# Reading an antibody–target interface, one swap at a time

The target is an ABM domain-containing protein from Micromonosporaceae.

Target sequence: MLTLINEFTVTGDVDEFLAVLEDFNKYMSTQPGSGGYRLLRSTRRPGVFVELADWESAEAHQAAVRSEGFLPLVARLRPLVEKSVPDLYETLRVEETVAG

Starting antibody, heavy and light variable domains: VH: QVQLQESGPGLVKPSETLSLTCTVSGGSISNGPSYWGWIRQPPGKGLEWIGSIYYSGRAYYNPSLKSRVTISVDTSKNQFSLKMNSMTAADTAVYYCARLLLLPIDLTLLSYTLAFDYWGQGTLVTVSS VL: QSALTQPPSVSGAPGQRVAISCTGSSASIGSDEGVHWYQQLPRTAPKLLIYGNSNRPSGVPDRFSGSQSGTSASLVITGLQPEDEADYFCQSFDKKLNAEVFGTGTKVTVL

A model of the two together, with the target as the first chain:
């Protein structure tokens, strides 16, 4: 299980970005090896967002990127995003707070 | 291997409509993560992108040309086409079709870009009375 | 006009190094889309030479290299050869225009 972490710097309409990214995430969630995702907004930097998306493997992510529905969604995001900074991470530790 | 070939008239009268077709062979227009584009080059001058289309019919255009350009696709014929209205002498150019392909830009396969990797040989269109 | 800016011409002797600049904006070269370079030999169609700033397609010699910094990009040809005499165009996607944009073109002359 790997986590794709992608930081977006949005220069277009934020509401439009969020709507397109929702369609993007819904599509990617149907792809083999897809896990869940979280979308975060920076509390300090307007227009900065971070997506965390789980994938079973790098190969599963690559196959999803090559799938039929990927390119049209990328094309819709292109004019809204100045910069994206993706990287793929292994989880080394998970520590949860136990109530009580 | 994918090949592209432009076809259409080489001469168009002023104010008339240009119609060009690009035939794709050696691969399917609906296969892979590609847009299909039209680019032109006036004699002795630079390249100008006209527009690009995905096989589903979604297109985007050069804003300076958008009001008079339509690009369409016929997946059953493995073709895409350019229609440009109200031609003038300034539209005289070599017209190219090309594939705009999604390409990985690093070895991690996490970053991608779109580039014109295959081009047709070009067809000269002259606008003259 | 939204074209990317290139010098009209550069020249060098065989074996020398030449560099071609390409200047745009934060919405084009300065964004994450990268810069592509095309070689156009006389009376031929353009050929993809470099994509995504620095990647060479199969069959492109390693004497061609590309880089990007800020709102500018550069194509460098080392070991200049007579067959490199051609026009060279940069290209990027402009996010404000939602458009593919080519540079003004540079003629490389081999002396």
């Amino acid at each position: 299980m790997l986590t794709l972490i992608n930081e977006f710097t949005v220069t277009g309409d934020v509401d439009e970005f969020l709507a397109v990214l929702e369609d993007f995430n819904k599509y990617m969630s149907t792809q083999p090896g897809s896990g869940g995702y979280r979308l975060l907004r920076s509390t300090r930097r307007p227009g900065v967002f971070v997506e965390l998306a789980d994938w079973e493997s790098a190969e599963a992510h690559q196959a999803a990127v090559r799938s039929e529905g990927f390119l049209p969604l990328v094309a819709r995001l292109r004019p809204l995003v100045e910069k994206s900074v993706p990287d793929l991470y292994e989880t080394l530790r998970v520590e949860e707070t136990v109530a009580g | 291997q994918v090949q592209l070939q432009e076809s259409g008239p080489g001469l168009v009268k002023p104010s008339e409509t240009l119609s060009l077709t690009c035939t794709v062979s050696g691969g399917s227009i609906s296969n892979g993560p590609s847009y299909w584009g039209w680019i032109r080059q006036p004699p002795g001058k630079g390249l100008e992108w006209i527009g690009s289309i995905y096989y589903s019919g979604r297109a985007y255009y050069n804003p300076s040309l958008k009001s008079r350009v339509t690009i369409s696709v016929d997946t059953s014929k493995n073709q895409f086409s350019l229609k440009m209205n109200s031609m003038t002498a300034a539209d005289t150019a070599v017209y190219y079709c090309a594939r705009l392909l999604l390409l990985p830009i690093d070895l991690t396969l996490l970053s991608y870009t779109l580039a014109f990797d295959y081009w047709g040989q070009g067809t000269l269109v002259t606008v003259s009375s | 006009q939204s074209a990317l800016t290139q010098p009209p011409s550069v020249s060098g002797a065989p074996g020398q190094r030449v560099a071609i600049s390409c200047t745009g904006s934060s919405a084009s070269i300065g964004s994450d889309e990268g810069v592509h370079w095309y070689q156009q030999l006389p009376r031929t169609a353009p050929k993809l030479l470099i994509y995504g700033n620095s990647n060479r397609p199969s069959g492109v010699p390693d004497r061609f290299s590309g880089s990007q910094s800020g709102t500018s990009a550069s194509l460098v040809i080392t070991g200049l050869q007579p067959e490199d005499e051609a026009d060279y165009f940069c290209q990027s996607f402009d996010k404000k225009l939602n458009a593919e944009v080519f540079g003004t073109g540079t003629k490389v002359t081999v002396l």

Every structure here, and every verdict on better or worse binding, is computed rather than measured. Residues are numbered sequentially along each chain, not by an antibody numbering scheme.

## The first heavy-chain loop

Trial 1 makes the swap heavy Tyr35His in the first heavy-chain binding loop (CDR-H1). The parent, meaning the best design so far, is the starting antibody. Its Tyr35 lies against Leu71 and Ala75 on a target helix. The His variant scores far below the parent, which stays in place. The model cannot settle on a placement for the variant, so no new contacts can be read. A likely reason is that His is smaller and more polar than Tyr, and so covers this greasy patch less well.

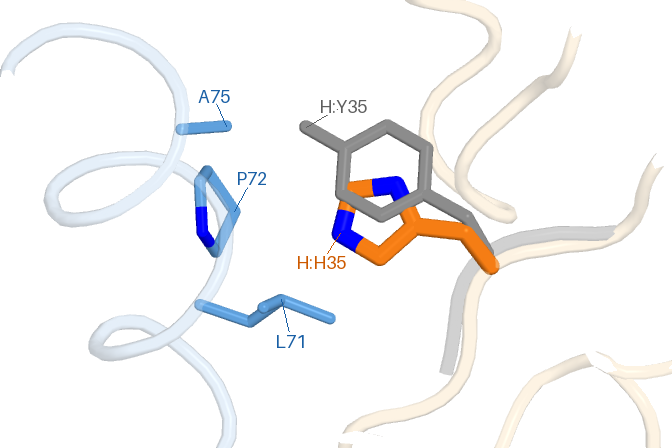
Heavy Tyr35His, laid onto the earlier design's pose, with the old side chain in gray, the new one in orange and the target's Leu71, Pro72 and Ala75 in blue. Throughout, dashed lines are the polar contacts of just the one model drawn; the text follows the consensus of the predictions, so the two can differ.

Trial 2 returns to the same parent and tries heavy Tyr35Lys, against the same Leu71 and Ala75. This swap also underperforms in silico by a wide margin, and the parent is kept. Again the predicted placement is unreliable. Lys loses the aromatic ring and brings a positive charge to a nonpolar surface, which probably counts against it.

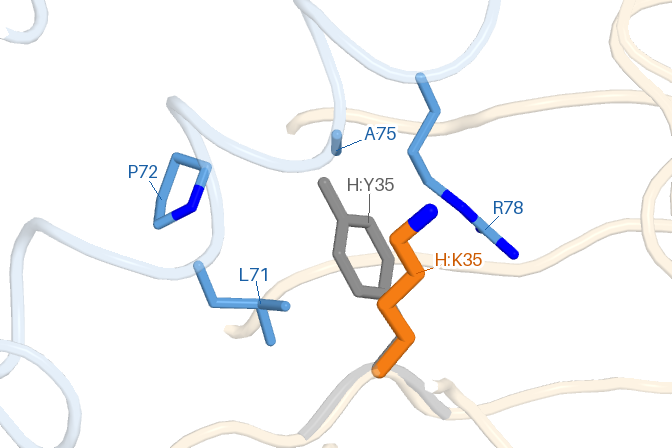
Heavy Tyr35Lys, laid onto the earlier design's pose, near the target's Leu71, Pro72, Ala75 and Arg78.

## The third and second heavy-chain loops

In trial 3 the swap is heavy Tyr112Arg, in the long third loop (CDR-H3). Tyr112 rests on the target's Val65. The variant scores below the parent, which is retained, and its modelled pose is too uncertain to give contacts. One plausible cause is the full positive charge that Arg places beside a hydrophobic Val.

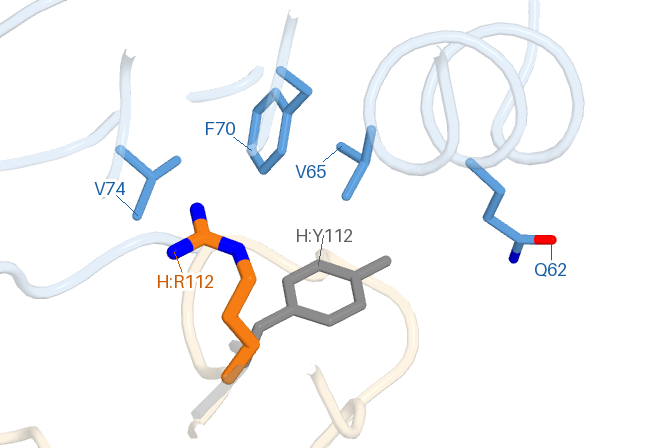
Heavy Tyr112Arg, with the target's Gln62, Val65, Phe70 and Val74.

Trial 4 moves to the second loop (CDR-H2) with heavy Tyr54Lys. The parent's Tyr54 side chain hydrogen-bonds to the backbone of the target's Glu68 and also covers Leu71 and Pro72. In silico, Lys falls far short of Tyr, and the parent stands. No dependable pose emerges. Lys gives up the ring and the hydroxyl together, so both kinds of contact are probably weakened.

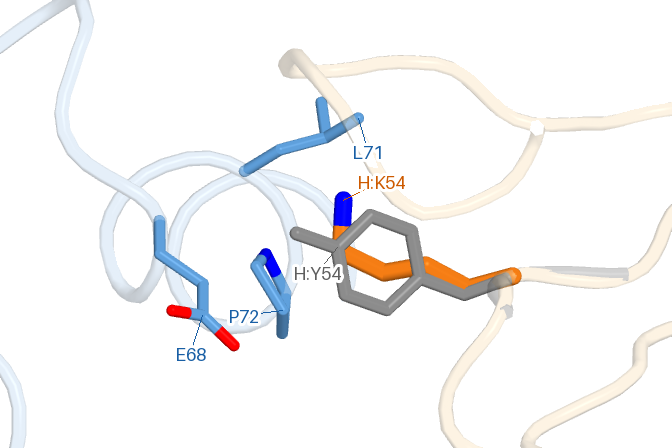
Heavy Tyr54Lys, laid onto the earlier design's pose, beside the target's Glu68, Leu71 and Pro72.

Trial 5 goes back to CDR-H3 for heavy Leu114Ser. Leu114 sits against the target's Leu71 and the side chain of Arg78. The swap scores below the parent and is dropped. Its placement is not trustworthy enough to interpret, but Ser is small and polar, and likely offers too little hydrocarbon to replace Leu here.

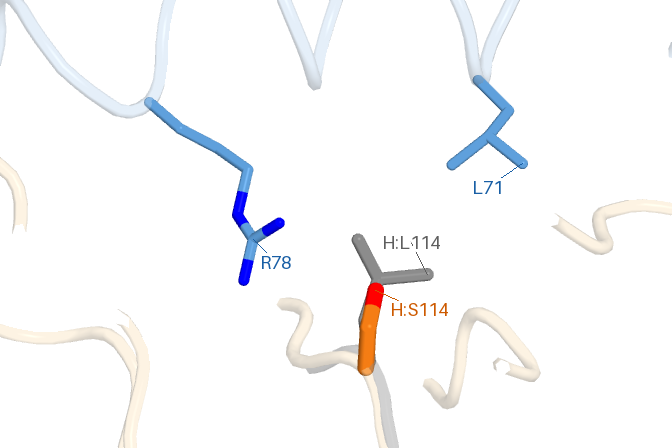
Heavy Leu114Ser, laid onto the earlier design's pose, with the target's Leu71 and Arg78.

Trial 6 revisits position 112 with heavy Tyr112Gln, again replacing the Tyr that rests on Val65. The two designs score about level, so the parent is not replaced. Gln keeps the contact with Val65, which fits the near-tie. Together with the Arg result, this suggests that an uncharged polar side chain is tolerated here more readily than a charged one.

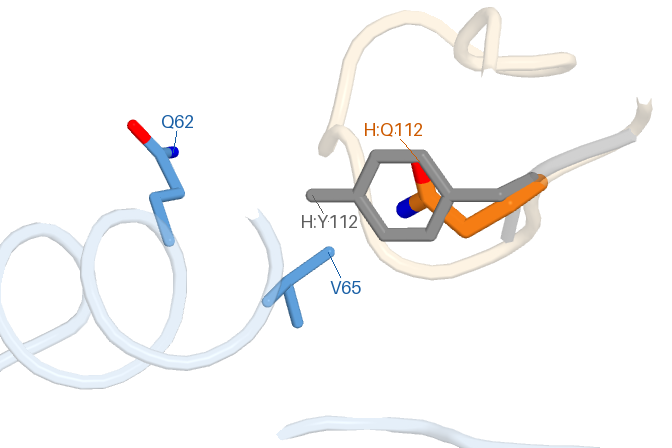
Heavy Tyr112Gln, with the target's Gln62 and Val65.

Trial 7 enlarges a greasy side chain with heavy Leu102Phe, also in CDR-H3. Leu102 touches the target's Phe70. The Phe variant scores far below the parent, which remains the reference, and its pose cannot be relied on. Both residues are hydrophobic, so the difference may come from size: a rigid ring could be too bulky for the space Leu fills.

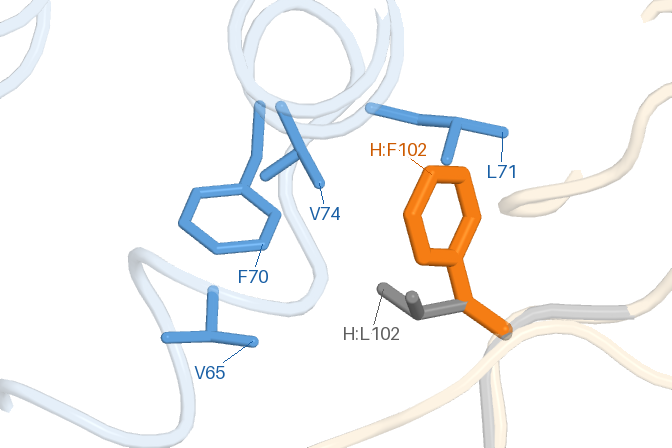
Heavy Leu102Phe, laid onto the earlier design's pose, with the target's Val65, Phe70, Leu71 and Val74.

## The first light-chain loop

Trial 8 is the swap light Asp32Tyr in CDR-L1. The Asp32 side chain hydrogen-bonds to the backbone of Ser84, on a target strand. Replacing it underperforms in silico by a large margin, and the parent is unchanged. The model gives no clear position for Tyr. Tyr is much larger than Asp and carries no negative charge, so it is probably a poor stand-in.

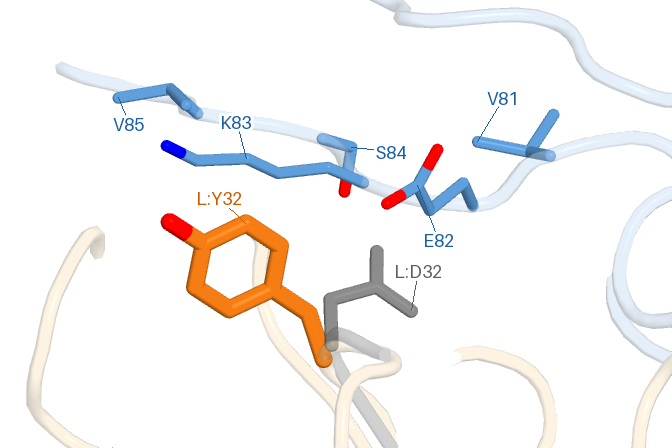
Light Asp32Tyr, laid onto the earlier design's pose, near the target's Val81, Glu82, Lys83, Ser84 and Val85.

## Back to the heavy chain's first loop, and its neighbors

Trial 9 tests heavy Pro33Ile in CDR-H1, where Pro33 sits against the target's Leu71. The Ile variant outperforms the parent in silico and becomes the new parent. Ile33 reaches both Leu71 and Pro72, and the whole binder settles somewhat differently. In that new pose, the heavy Tyr35 side chain hydrogen-bonds to the backbone of Ala75, heavy Arg58 forms a salt bridge with Glu16, and heavy Tyr60 gains contact with Pro79, while heavy Leu110 lets go of Leu88. Ile's larger aliphatic side chain plausibly suits this nonpolar patch, though the shift in pose may matter as much.

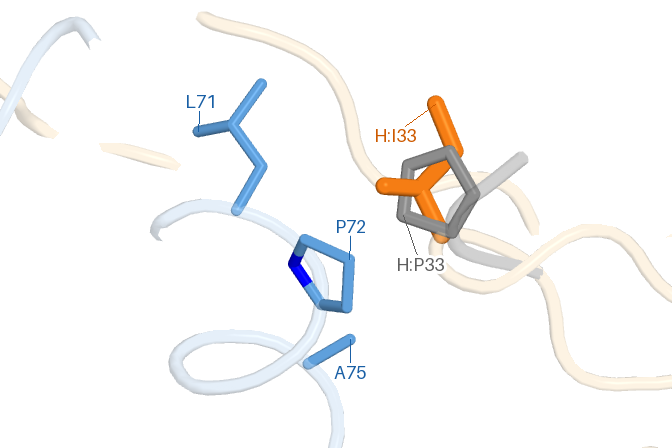
Heavy Pro33Ile, with the old binder laid onto the new pose, near the target's Leu71, Pro72 and Ala75.

Trial 10 starts from the Ile33 parent and makes the swap heavy Tyr60Leu in CDR-H2. Here Tyr60 hydrogen-bonds to the target's Glu16 and lies against Pro79. Leu scores far below Tyr, so Tyr60 stays. The predicted pose is again unreliable. Leu could still meet Pro79, but it cannot hydrogen-bond to Glu16, which is a likely part of the loss.

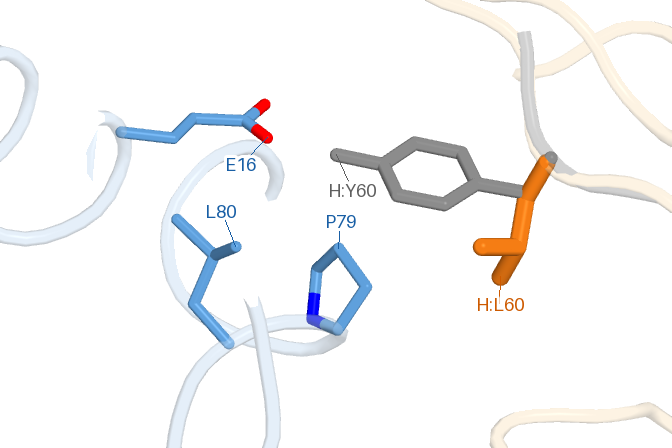
Heavy Tyr60Leu, laid onto the earlier design's pose, with the target's Glu16, Pro79 and Leu80.

Trial 11 returns to position 114 with heavy Leu114Ile. In this parent, Leu114 covers the target's Arg78. The swap scores below the parent and is not carried forward, even though Ile still covers Arg78 and heavy Tyr112 picks up contact with Phe70. Leu and Ile are equally greasy, so the contacts do not explain the drop; the different branching of the side chain is one possibility.

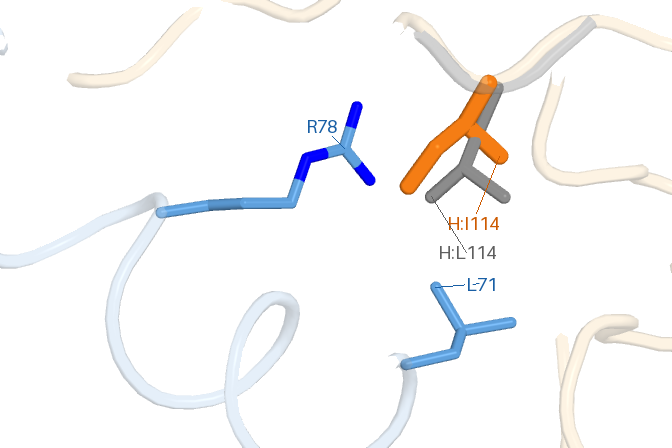
Heavy Leu114Ile, with the old binder laid onto the new pose, near the target's Leu71 and Arg78.

Trial 12 swaps the newly introduced residue: heavy Ile33Tyr. Ile33 touches Leu71 and Pro72. Tyr performs far worse in the predictions, and Ile33 is kept. Tyr33 holds no lasting contact with the target, and the side chain of light Lys95 trades its hydrogen bond to the backbone of Arg78 for one to the backbone of Glu82. Tyr's bulk probably does not fit where the more compact Ile does.

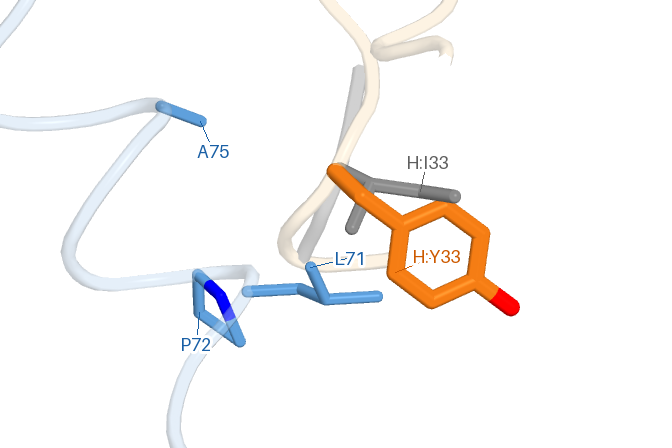
Heavy Ile33Tyr, with the target's Leu71, Pro72 and Ala75.

Trial 13 asks about a single hydroxyl group, through heavy Tyr54Phe. In the current parent, Tyr54 lies along the target's Arg76. Removing the hydroxyl puts the design far below the parent, which holds. Phe54 still lies along Arg76, and heavy Tyr112 gains Phe70, but light Lys95 loses its hydrogen bond to the backbone of Arg78. The parent shows no hydrogen bond from Tyr54 to the target, so the contacts do not account for so large a drop.

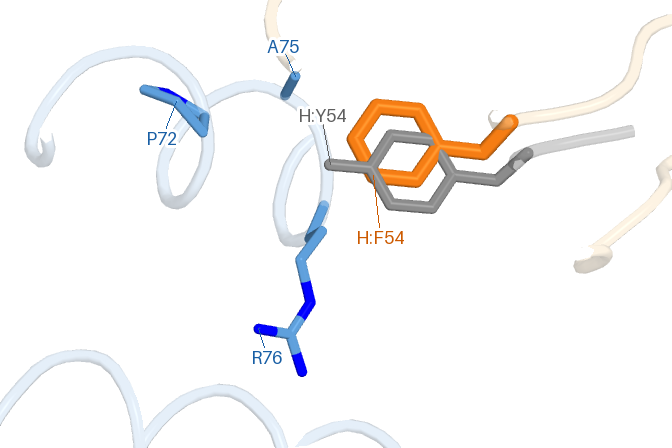
Heavy Tyr54Phe, with the target's Pro72, Ala75 and Arg76.

## Charge and size around the rim

Trial 14 is light Glu33Asn in CDR-L1, where Glu33 forms a salt bridge with the target's Arg78. Asn scores below Glu, and the parent is unchanged. Asn33 has only a marginal contact with Arg78, although heavy Leu102 gains Ala75 and heavy Leu110 gains Pro86. Asn has no charge to pair with Arg, which is the simplest explanation.

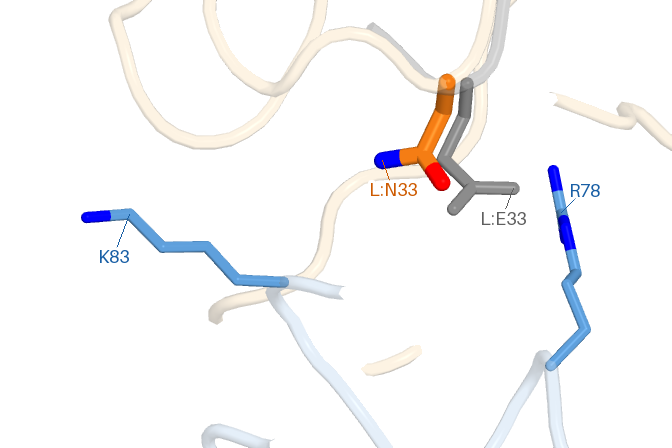
Light Glu33Asn, with the target's Arg78 and Lys83.

Trial 15 is heavy Tyr54Val, replacing the Tyr that lies along Arg76. It scores far below the parent and is set aside. Val54 keeps no stable hold on the target, and the binder moves. Heavy Leu102, Leu110 and Tyr112 gain Ala75, Pro86 and Phe70, while light Phe93 leaves Arg78 and light Lys95 loses its hydrogen bonds to the backbone of Arg78 and Val81. Val is probably too short to replace Tyr's reach.

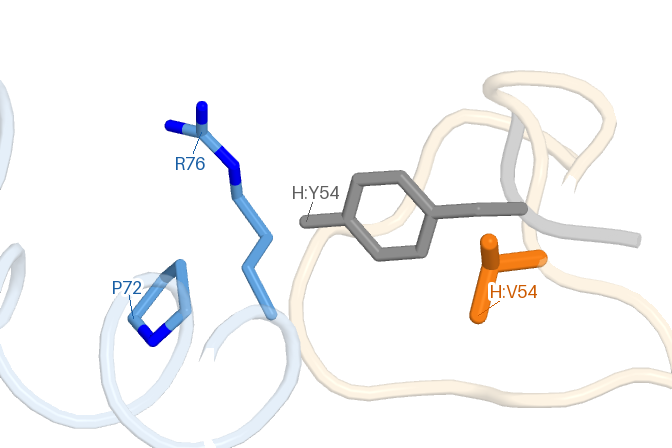
Heavy Tyr54Val, with the target's Pro72 and Arg76.

Trial 16 is heavy Ser34Asp in CDR-H1. Ser34 makes no lasting contact with the target. Even so, Asp underperforms in silico by a wide margin, and Ser34 remains. The pose is unreliable, and the contacts offer no explanation. The added negative charge may disturb the binder's own loops.

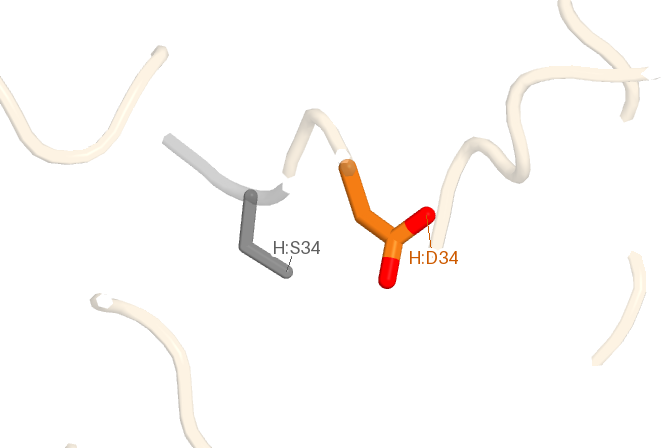
Heavy Ser34Asp, where no target residue is close enough to be drawn.

Trial 17 is heavy Gly32Asn, next to the positions already tested in CDR-H1. Gly32 only grazes the target's Pro72 and Ala75. Asn scores below Gly, so the parent stays. Asn32 makes a fuller contact with Pro72, yet light Lys95 loses its hydrogen bond to the backbone of Arg78. The local gain does not explain the result; Asn's extra bulk may carry a cost elsewhere.

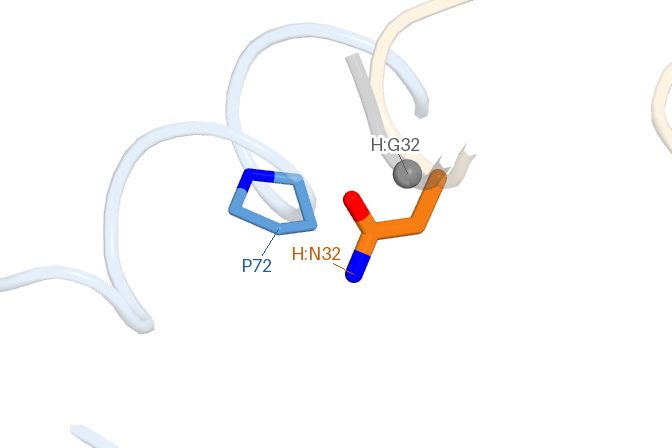
Heavy Gly32Asn, with the target's Pro72.

## The third light-chain loop

Trial 18 is light Phe93Lys in CDR-L3, where Phe93 lies against the target's Arg78 and Pro79. The Lys variant scores far above the parent and takes its place. Lys93 itself keeps only a slight contact with Pro79. Elsewhere, heavy Leu102, Leu110 and Tyr112 gain Ala75, Pro86 and Phe70, while heavy Leu114 leaves Arg78, light Lys95 loses its hydrogen bond to the backbone of Arg78, and light Glu100 loses its salt bridge with Arg78. Those same three heavy-chain gains accompany the poorly scoring Tyr54Val, so they cannot by themselves explain this result, and its cause remains open.

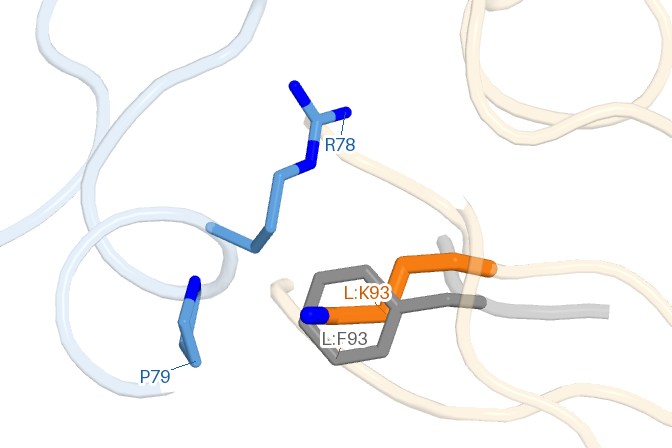
Light Phe93Lys, with the target's Arg78 and Pro79.

## The assembled interface

The best design carries two swaps, heavy Pro33Ile and light Phe93Lys, and its computed score is far above that of the starting antibody.

Best design, heavy and light variable domains: VH: QVQLQESGPGLVKPSETLSLTCTVSGGSISNGISYWGWIRQPPGKGLEWIGSIYYSGRAYYNPSLKSRVTISVDTSKNQFSLKMNSMTAADTAVYYCARLLLLPIDLTLLSYTLAFDYWGQGTLVTVSS VL: QSALTQPPSVSGAPGQRVAISCTGSSASIGSDEGVHWYQQLPRTAPKLLIYGNSNRPSGVPDRFSGSQSGTSASLVITGLQPEDEADYFCQSKDKKLNAEVFGTGTKVTVL

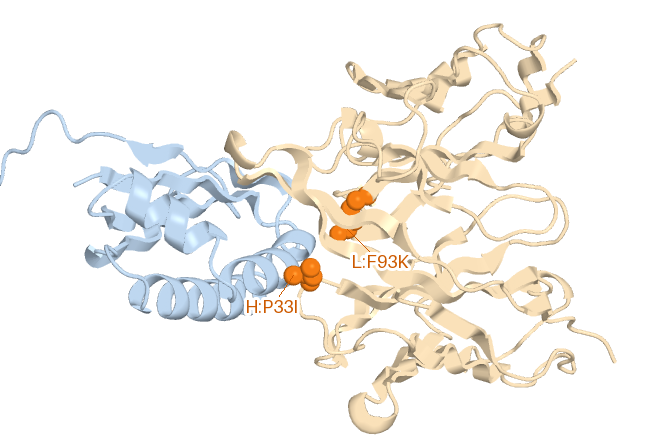
The whole complex, with the target in pale blue, the binder in pale orange, and the side chains that differ from the start as orange spheres.

## What this target wants from a binder

The predictions favor a greasy center with charged and polar partners around it. At the center, the target's Leu71, Pro72, Val74 and Ala75 meet heavy Ile33, Tyr35, Leu102 and Tyr112. Position 33 favors a compact aliphatic residue: Ile scores above Pro, and Tyr far below Ile. Position 35 favors Tyr over His or Lys. Position 102 favors Leu over the bulkier Phe. Position 112 accepts Tyr or Gln about equally, but not Arg, at least in the starting design.

Heavy positions 54 and 60 favor Tyr. At 54, Lys, Phe and Val all fall far short, so neither a ring alone nor a greasy side chain alone is enough. At 60, Leu does, and Tyr's contacts with Glu16 and Pro79 suggest why. Position 114 favors Leu over Ser or Ile, although Leu114 has no clear target contact in the best design, so its role is uncertain.

On the light chain, Asp32 and Glu33 both form salt bridges with the target's Arg78 in the best design. The predictions favor keeping acids there, since Tyr at 32 and Asn at 33 score lower. Position 93 favors Lys over Phe, for reasons the contacts leave unclear. Heavy Arg58, which pairs with Glu16, and light Lys95, which hydrogen-bonds to the backbone of Val81, look useful but are never varied.

What to avoid, on these predictions, is positive charge at heavy 35, 54 or 112, extra bulk at heavy 33 or 102, and changes at heavy 32 or 34 like those tried here. The broader lesson is that a new contact is not proof of a better design: several swaps gain contacts and still score lower.